A site built from short strands and loops asks several things of a binder at once: hydrogen-bond partners for exposed backbone, cover for nonpolar side chains, and tolerable neighbors for the acidic groups among them. Here that site belongs to a bacterial polymer-forming cytoskeletal protein, possibly one domain of it, and the binder is a 126-residue nanobody. All structures and binding effects described are computed predictions, not laboratory measurements.

Target sequence: MEGTIQTSQDLSIEKTGTVKADIKAASVTVSGALVGNVDSKGVVSITKTGRMVGDVKASRIIIQSGAQYKGSVITNASSAGKKSQQISRKPASVSKTKR

Starting nanobody: QVQLVESGGGPVEAGGSLRLSCAASGRTDSINVMAWFRQAPGKEREFLSVLFWNEGIRSIADSVKGRFTMSRDPAKITVYLQMNGLKPEDTAVYYCAAGRLSSFSRSIYRSRYDDWGQGTQVTVSS

The two are predicted to dock like this:
Amino acid sequence: MEGTIQTSQDLSIEKTGTVKADIKAASVTVSGALVGNVDSKGVVSITKTGRMVGDVKASRIIIQSGAQYKGSVITNASSAGKKSQQISRKPASVSKTKR
Amino acid sequence: QVQLVESGGGPVEAGGSLRLSCAASGRTDSINVMAWFRQAPGKEREFLSVLFWNEGIRSIADSVKGRFTMSRDPAKITVYLQMNGLKPEDTAVYYCAAGRLSSFSRSIYRSRYDDWGQGTQVTVSS
């Protein structure tokens, strides 16, 4: 597998999966381990078993209780409409370098 | 050369569920990807889902997203397709395929797969 993954499809990393790559996809779900940056046109979801280190660009991020995430998040949501996405976070620790 | 054997097909009522299995044997060290396709009568073979084995990366086609889920048995080279909310338009022969691919985006193309199962019939009655 190349160090960069690009697809027009939805992409999911399984609970037992381990990926070290940057990802560009329509949506991304992380249930396993990911080290790399994600550029998603849609949603990035880190499930309860997901462990991710890297930066996320997405329209919306969902981090489930039990997930482990370290990195920065930039959302693509339109600022003109003032539409906000609800992001539910329950990580054990969150590194917020731009807090 | 990898041999693929699908099972789990059959008749089912609309709204019902089926779980397909595909077991790989032979030179399984020569493949890194397994996929599900289907072919309805008179139609071209349609991509449904793919799993890249070593990375644990999978994808599913928009047409069945939310209803179908691909999974695997971590102890053996076997993949599953869980099909929920079945509709008459899901009636088709379902095929398992395997190959060796370095590109995720090309995994939707049937020509990229070297080995195919015989197929299992799924018939959804209304």

Numbering is sequential along each chain and follows no antibody scheme. At the start, the binder's CDR2 loop pairs with the target backbone to backbone: E55, G56 and R58 hydrogen-bond to target T18, E14 and S12, respectively. Binder I57 and, in CDR3, F104 cover nonpolar side chains, while framework residues K65 and R72 form salt bridges with target D10 and E14. Each trial applies one or more swaps to the running best.

Trial 1 makes the swap I108L in CDR3, where the isoleucine only grazes target Q9. With it, the binder is predicted to bind more readily, and this becomes the running best. Leucine rests against Q9, perhaps because branching farther from the backbone puts its bulk within better reach.

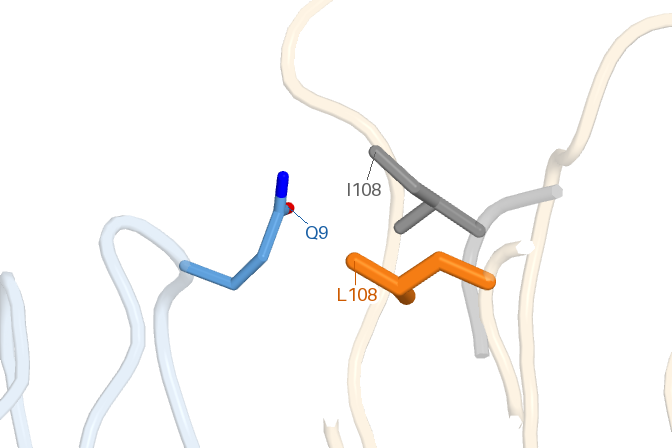
I108L beside target Q9, with the old side chain gray, the new one orange and the target blue. These views use one predicted model apiece and draw its polar contacts as dashes; the text goes by what most predictions agree on, which may be fewer bonds.

Trial 2 combines R58K and F104Y. Binder R58 lies against target E14 and forms a salt bridge with it, while F104 contacts target M1, I5, T7, Q9 and L11. The prediction classes this mutant as strongly affinity-reducing, and it is dropped. No reliable bound arrangement emerges. Tyrosine's hydroxyl may be costly to bury in a largely nonpolar patch, but its effect cannot be separated from the lysine's.

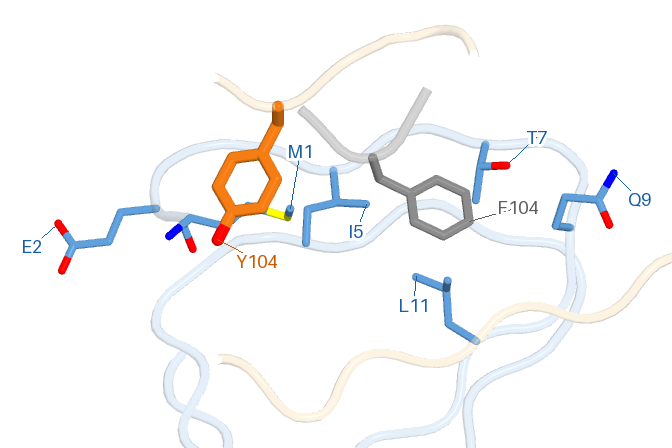
F104Y laid onto the earlier design's pose, near target M1, I5, T7, Q9 and L11.

Trial 3 brings F52V, R58T and S102T. Binder F52 leans on target M1, S102 brushes the same residue, and R58 pairs with target E14. In silico, the set should lower affinity greatly, so the running best stands. The binder cannot be placed with confidence. Shrinking two CDR2 side chains together could remove support, though no single swap can be blamed.

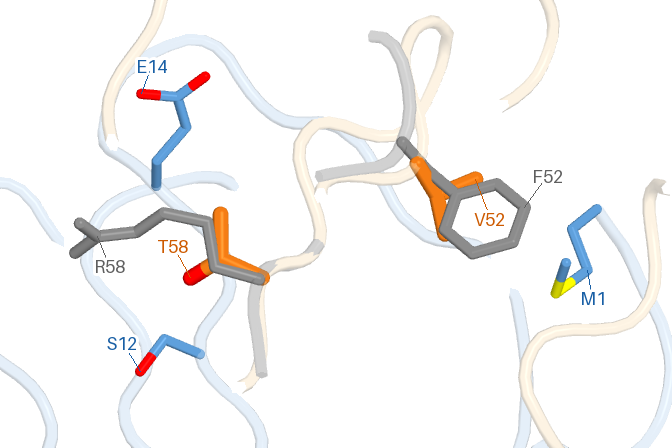
R58T and F52V with target M1, S12 and E14.

Trial 4 tests E55M. The binder's glutamate touches target M1 and hydrogen-bonds to its backbone, besides pairing main chains with target T18. There is reason to expect weaker binding, and the swap is not kept. Methionine only skims target I5, G17, T18 and V19, and the hydrogen bonds disappear. Added contact from binder R58 to target S12 and from binder K65 to target D10 apparently fails to repay that loss in this setting.

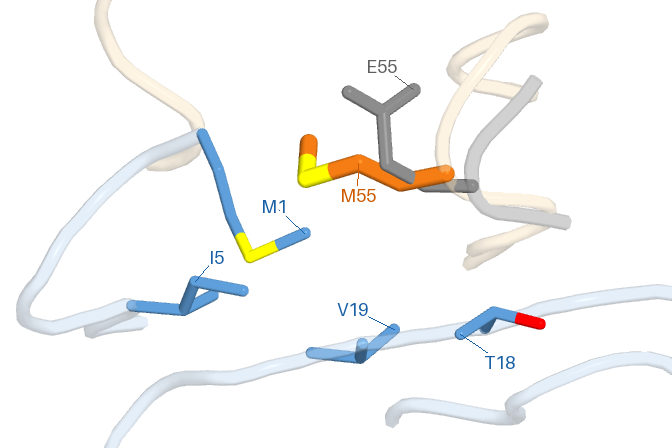
E55M among target M1, I5, T18 and V19.

Trial 5 joins S59Y, S102R and the reversion L108I. Binder S59 hydrogen-bonds to the backbone of target D10, S102 grazes target M1, and L108 meets target Q9. When these swaps are modeled, the complex is destabilized, and they are set aside. Tyrosine trades the hydrogen bond for contact with target T7, Q9 and L11, arginine brushes target M1 and E2, and isoleucine still meets Q9. Binder E55 also loses its bond to target T18, and F104 leaves target T7, suggesting that added bulk shifts the interface.

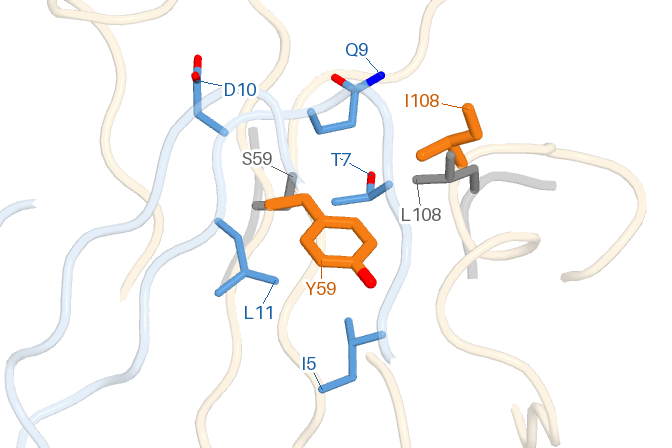
S59Y and L108I with target I5, T7, Q9, D10 and L11.

Trial 6 takes F52V alone, replacing the ring that lies on target M1. The binder is now predicted to bind less readily, so phenylalanine stays. Valine scarcely reaches M1, and the lost nonpolar contact is the likely cost on this background.

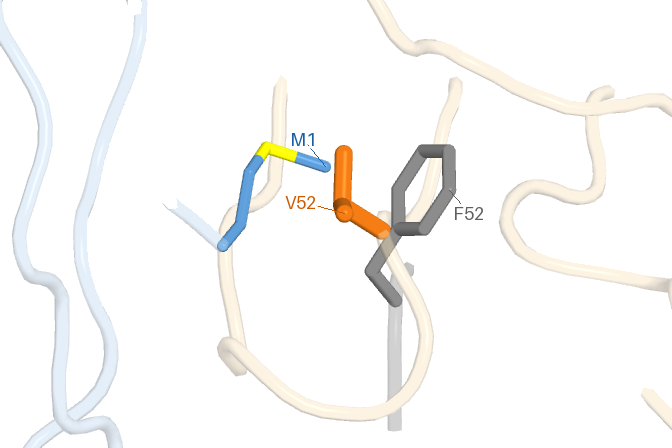
F52V beside target M1.

Trial 7 makes I57S in CDR2, where isoleucine sits against target V19. The computed classification is strongly affinity-reducing, and the swap is discarded. The model finds no dependable placement for the binder. Small, polar serine probably cannot supply the hydrophobic cover that supports the neighboring backbone hydrogen bonds.

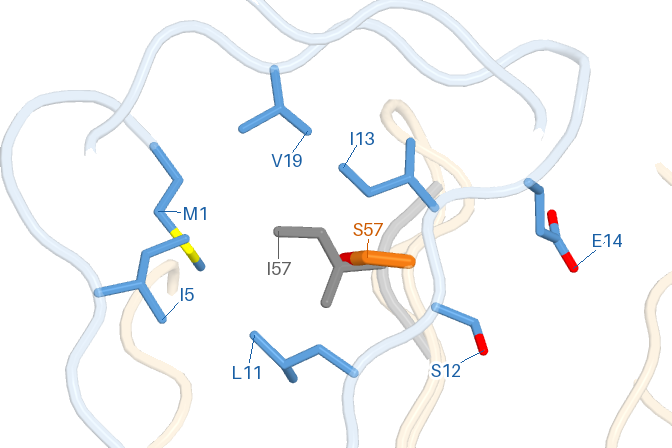
I57S laid onto the earlier design's pose, near target I5, L11, I13 and V19.

Trial 8 tries R58F, replacing the arginine that pairs with target E14 and bonds to the backbone of target S12. In silico, this should leave affinity about the same, and the running best is unchanged. Phenylalanine keeps the backbone bond and lies against both S12 and E14. This salt bridge therefore seems replaceable, with the ring's contact perhaps making up for it.

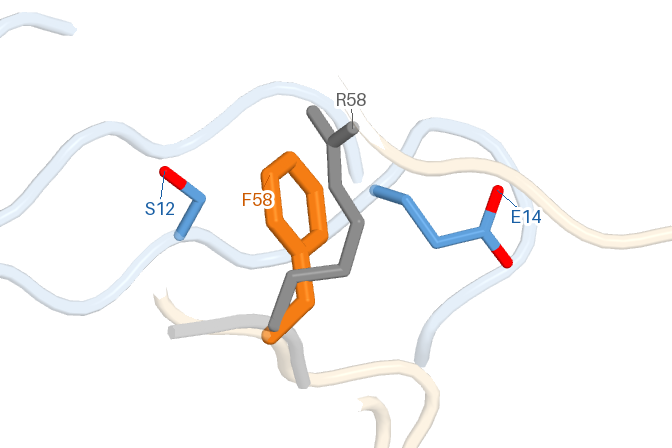
R58F with target S12 and E14.

Trial 9 combines E55V, R58T and F104Y. Binder E55 engages target M1 and T18, R58 engages target S12 and E14, and F104 covers the patch around target I5 and L11. Binding is expected to be much weaker, and none of the swaps is kept. There is no trustworthy pose to inspect. Both variants carrying F104Y fare badly, which casts suspicion on the hydroxyl without isolating it.

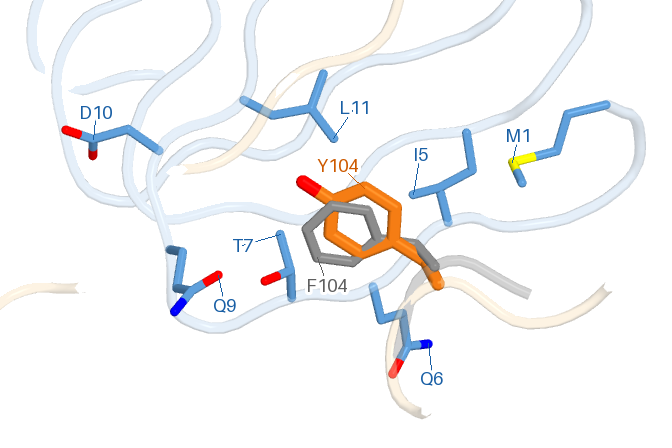
F104Y near target M1, I5, T7, Q9 and L11.

Trial 10 makes L51I at a CDR2 position in only faint contact with target E14. When it is modeled, the complex is severely destabilized, so leucine remains. No convincing bound arrangement is found, and so slight a contact does not explain why. Branching next to the backbone might disturb the shape of CDR2.

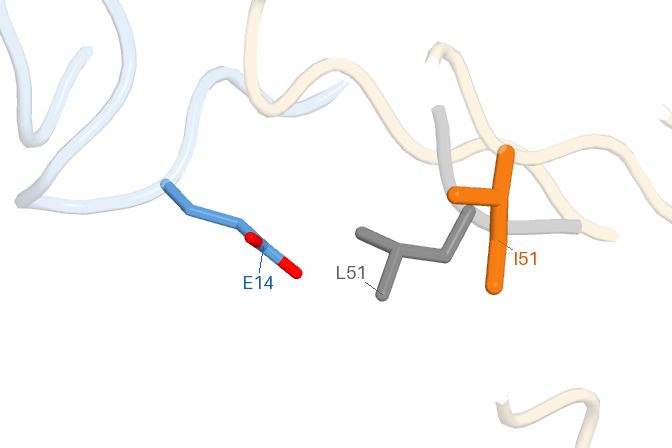
L51I beside target E14.

Trial 11 groups F52V, R58T and R106E. Binder F52 rests on target M1, R58 pairs with target E14, and R106 in CDR3 has no lasting target contact. With these swaps the binder is predicted to bind more readily, and all three enter the running best. Valine now lies against M1, threonine keeps the backbone bond to target S12 and contact with E14, and glutamate finds no steady partner.

This design differs from that of trial 3 only in carrying R106E instead of S102T. Less positive charge might alter CDR3's conformation or long-range electrostatics, but the contacts do not explain the reversal, and neither swap is tested alone.

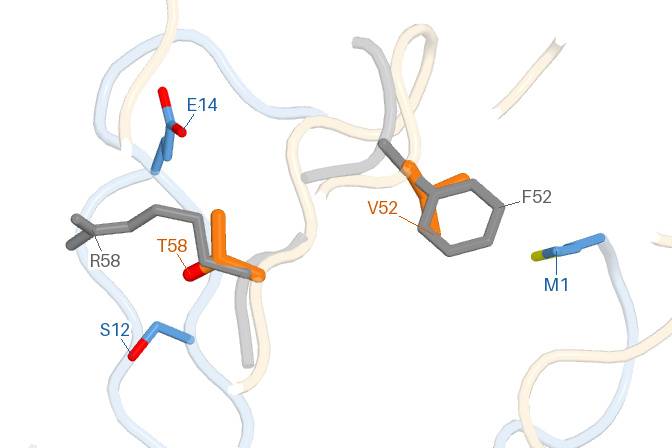
R58T and F52V with target M1, S12 and E14.

Trial 12 applies I57V, F104L and L108T. In the running best, I57 covers target L11 and V19, F104 covers target M1, I5, T7 and L11, and L108 grazes target Q9. The mutant is predicted to be affinity-reducing and is dropped. Valine retains only L11, leucine only I5, and threonine no regular contact. Smaller side chains seem to give up more than is recovered by a new backbone bond between binder S105 and target Q6.

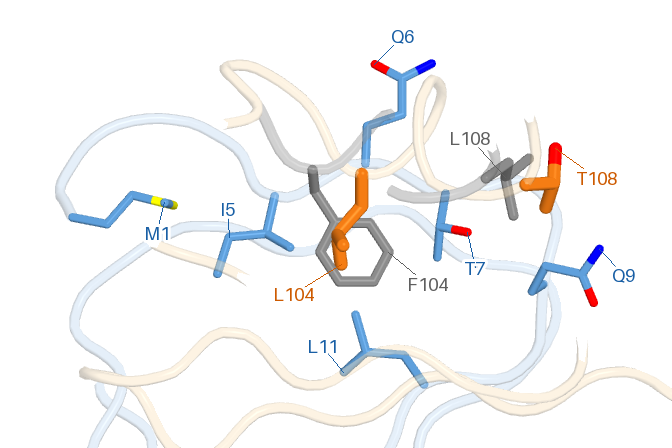
F104L and L108T with target M1, I5, Q6, T7, Q9 and L11.

Trial 13 returns to E55M, with the glutamate now lying against target V19 and sharing a backbone bond with target T18. In silico, the swap should raise affinity, and it joins the running best. Methionine settles against target I5 while preserving the T18 bond that it lost in trial 4. The swaps adopted in between presumably let it add nonpolar contact without breaking the backbone pairing, so a verdict on a swap depends on its surroundings.

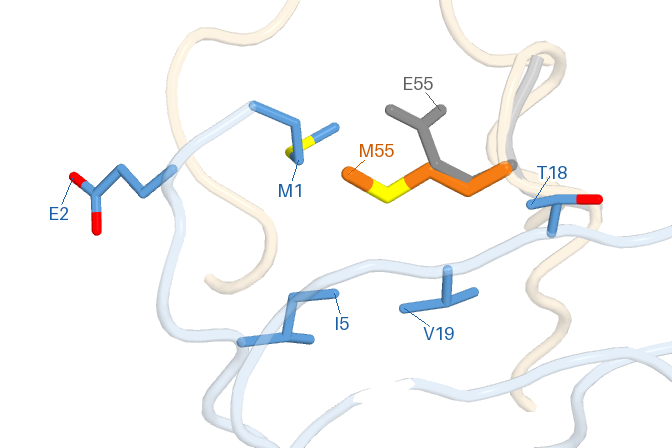
E55M among target M1, E2, I5, T18 and V19.

Trial 14 tests S59R, at the serine that hydrogen-bonds to the backbone of target D10. There is reason to expect far weaker binding, and serine is retained. The variant has no reliable docked position. Although arginine might look suited to a nearby aspartate, serine's partner is the backbone, and a long side chain probably cannot fit that close geometry. The tyrosine in trial 5 is consistent with this reading.

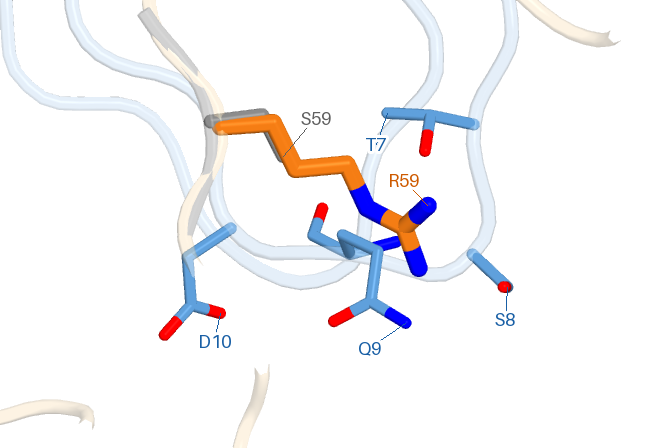
S59R laid onto the earlier design's pose, near target T7, S8, Q9 and D10.

Trial 15 pairs L51K with S102L, at residues that lightly touch target E14 and M1, respectively. When the pair is modeled, the complex is greatly destabilized, and the running best stands. Lysine forms a salt bridge with E14, binder T58 gains a hydrogen bond to it, and the new leucine makes no steady contact. However, binder R72 loses its hold on E14, and M55 loses its bond to target T18. The lysine may displace an established partner, though S102L could share the blame.

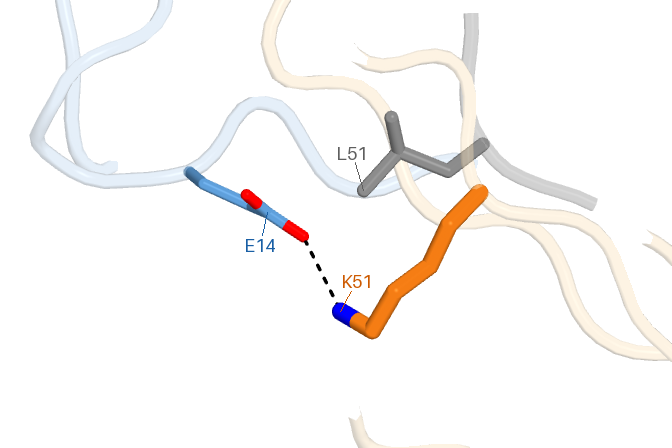
L51K beside target E14.

Trial 16 makes S111D and D114V, at CDR3 positions without persistent target contact. The binder is now predicted to bind more readily, and both swaps are kept. Neither new residue engages the target, but binder F104 gains contact with target Q9 and binder S107 hydrogen-bonds to it. The pair may act indirectly by reshaping CDR3, and their separate contributions are unknown.

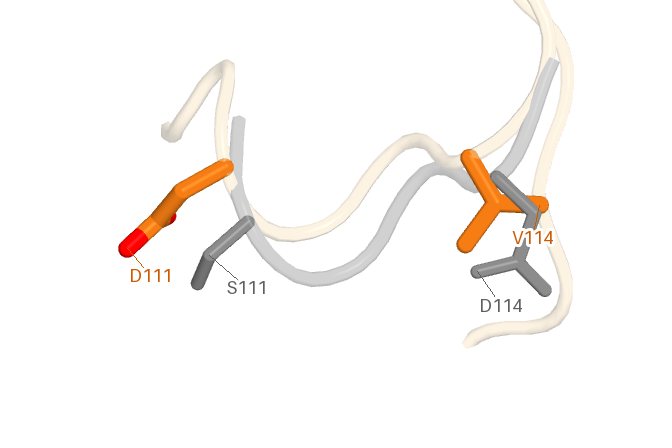
S111D and D114V, with no target residue close enough to be drawn.

The best design overall comes from trial 16 and carries F52V, E55M, R58T, R106E, I108L, S111D and D114V. Its modeled interface is confident, and it is predicted to bind far better than the starting nanobody.

Final sequence: QVQLVESGGGPVEAGGSLRLSCAASGRTDSINVMAWFRQAPGKEREFLSVLVWNMGITSIADSVKGRFTMSRDPAKITVYLQMNGLKPEDTAVYYCAAGRLSSFSESLYRDRYVDWGQGTQVTVSS

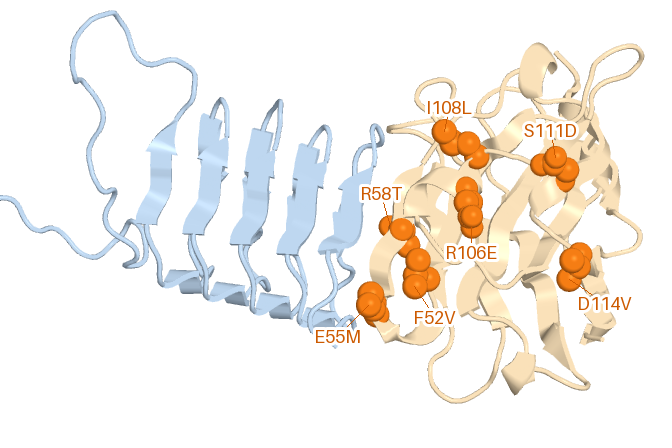
The whole final complex, with the target pale blue, the binder pale orange and side chains that differ from the start as orange spheres.

For this target, the predictions favor a CDR2 that keeps its backbone pairing, from binder positions 55, 56 and 58 to target T18, E14 and S12. Around that pairing they favor ample nonpolar side chains: I57 on target L11 and V19, F104 on target I5, T7, Q9 and L11, and M55 on target I5 and V19, provided the T18 bond survives. Position 58 is more permissive, accepting arginine, phenylalanine or, in suitable company, threonine. The favored polar contacts are small S59 at the backbone of target D10, positive K65 at the D10 side chain, and R72 at target E14 and T16. In CDR3, the hydrogen-bonding S107 and nonpolar L108 share target Q9.

The predictions argue against a small polar residue at binder position 57, bulk at 59, and replacing L51, even with isoleucine. Tyrosine or leucine at 104 also looks unfavorable, although that evidence comes only from combined swaps. They favor adding contacts while keeping the existing backbone bonds, and judging each swap in the design that will carry it, including swaps that do not touch the target.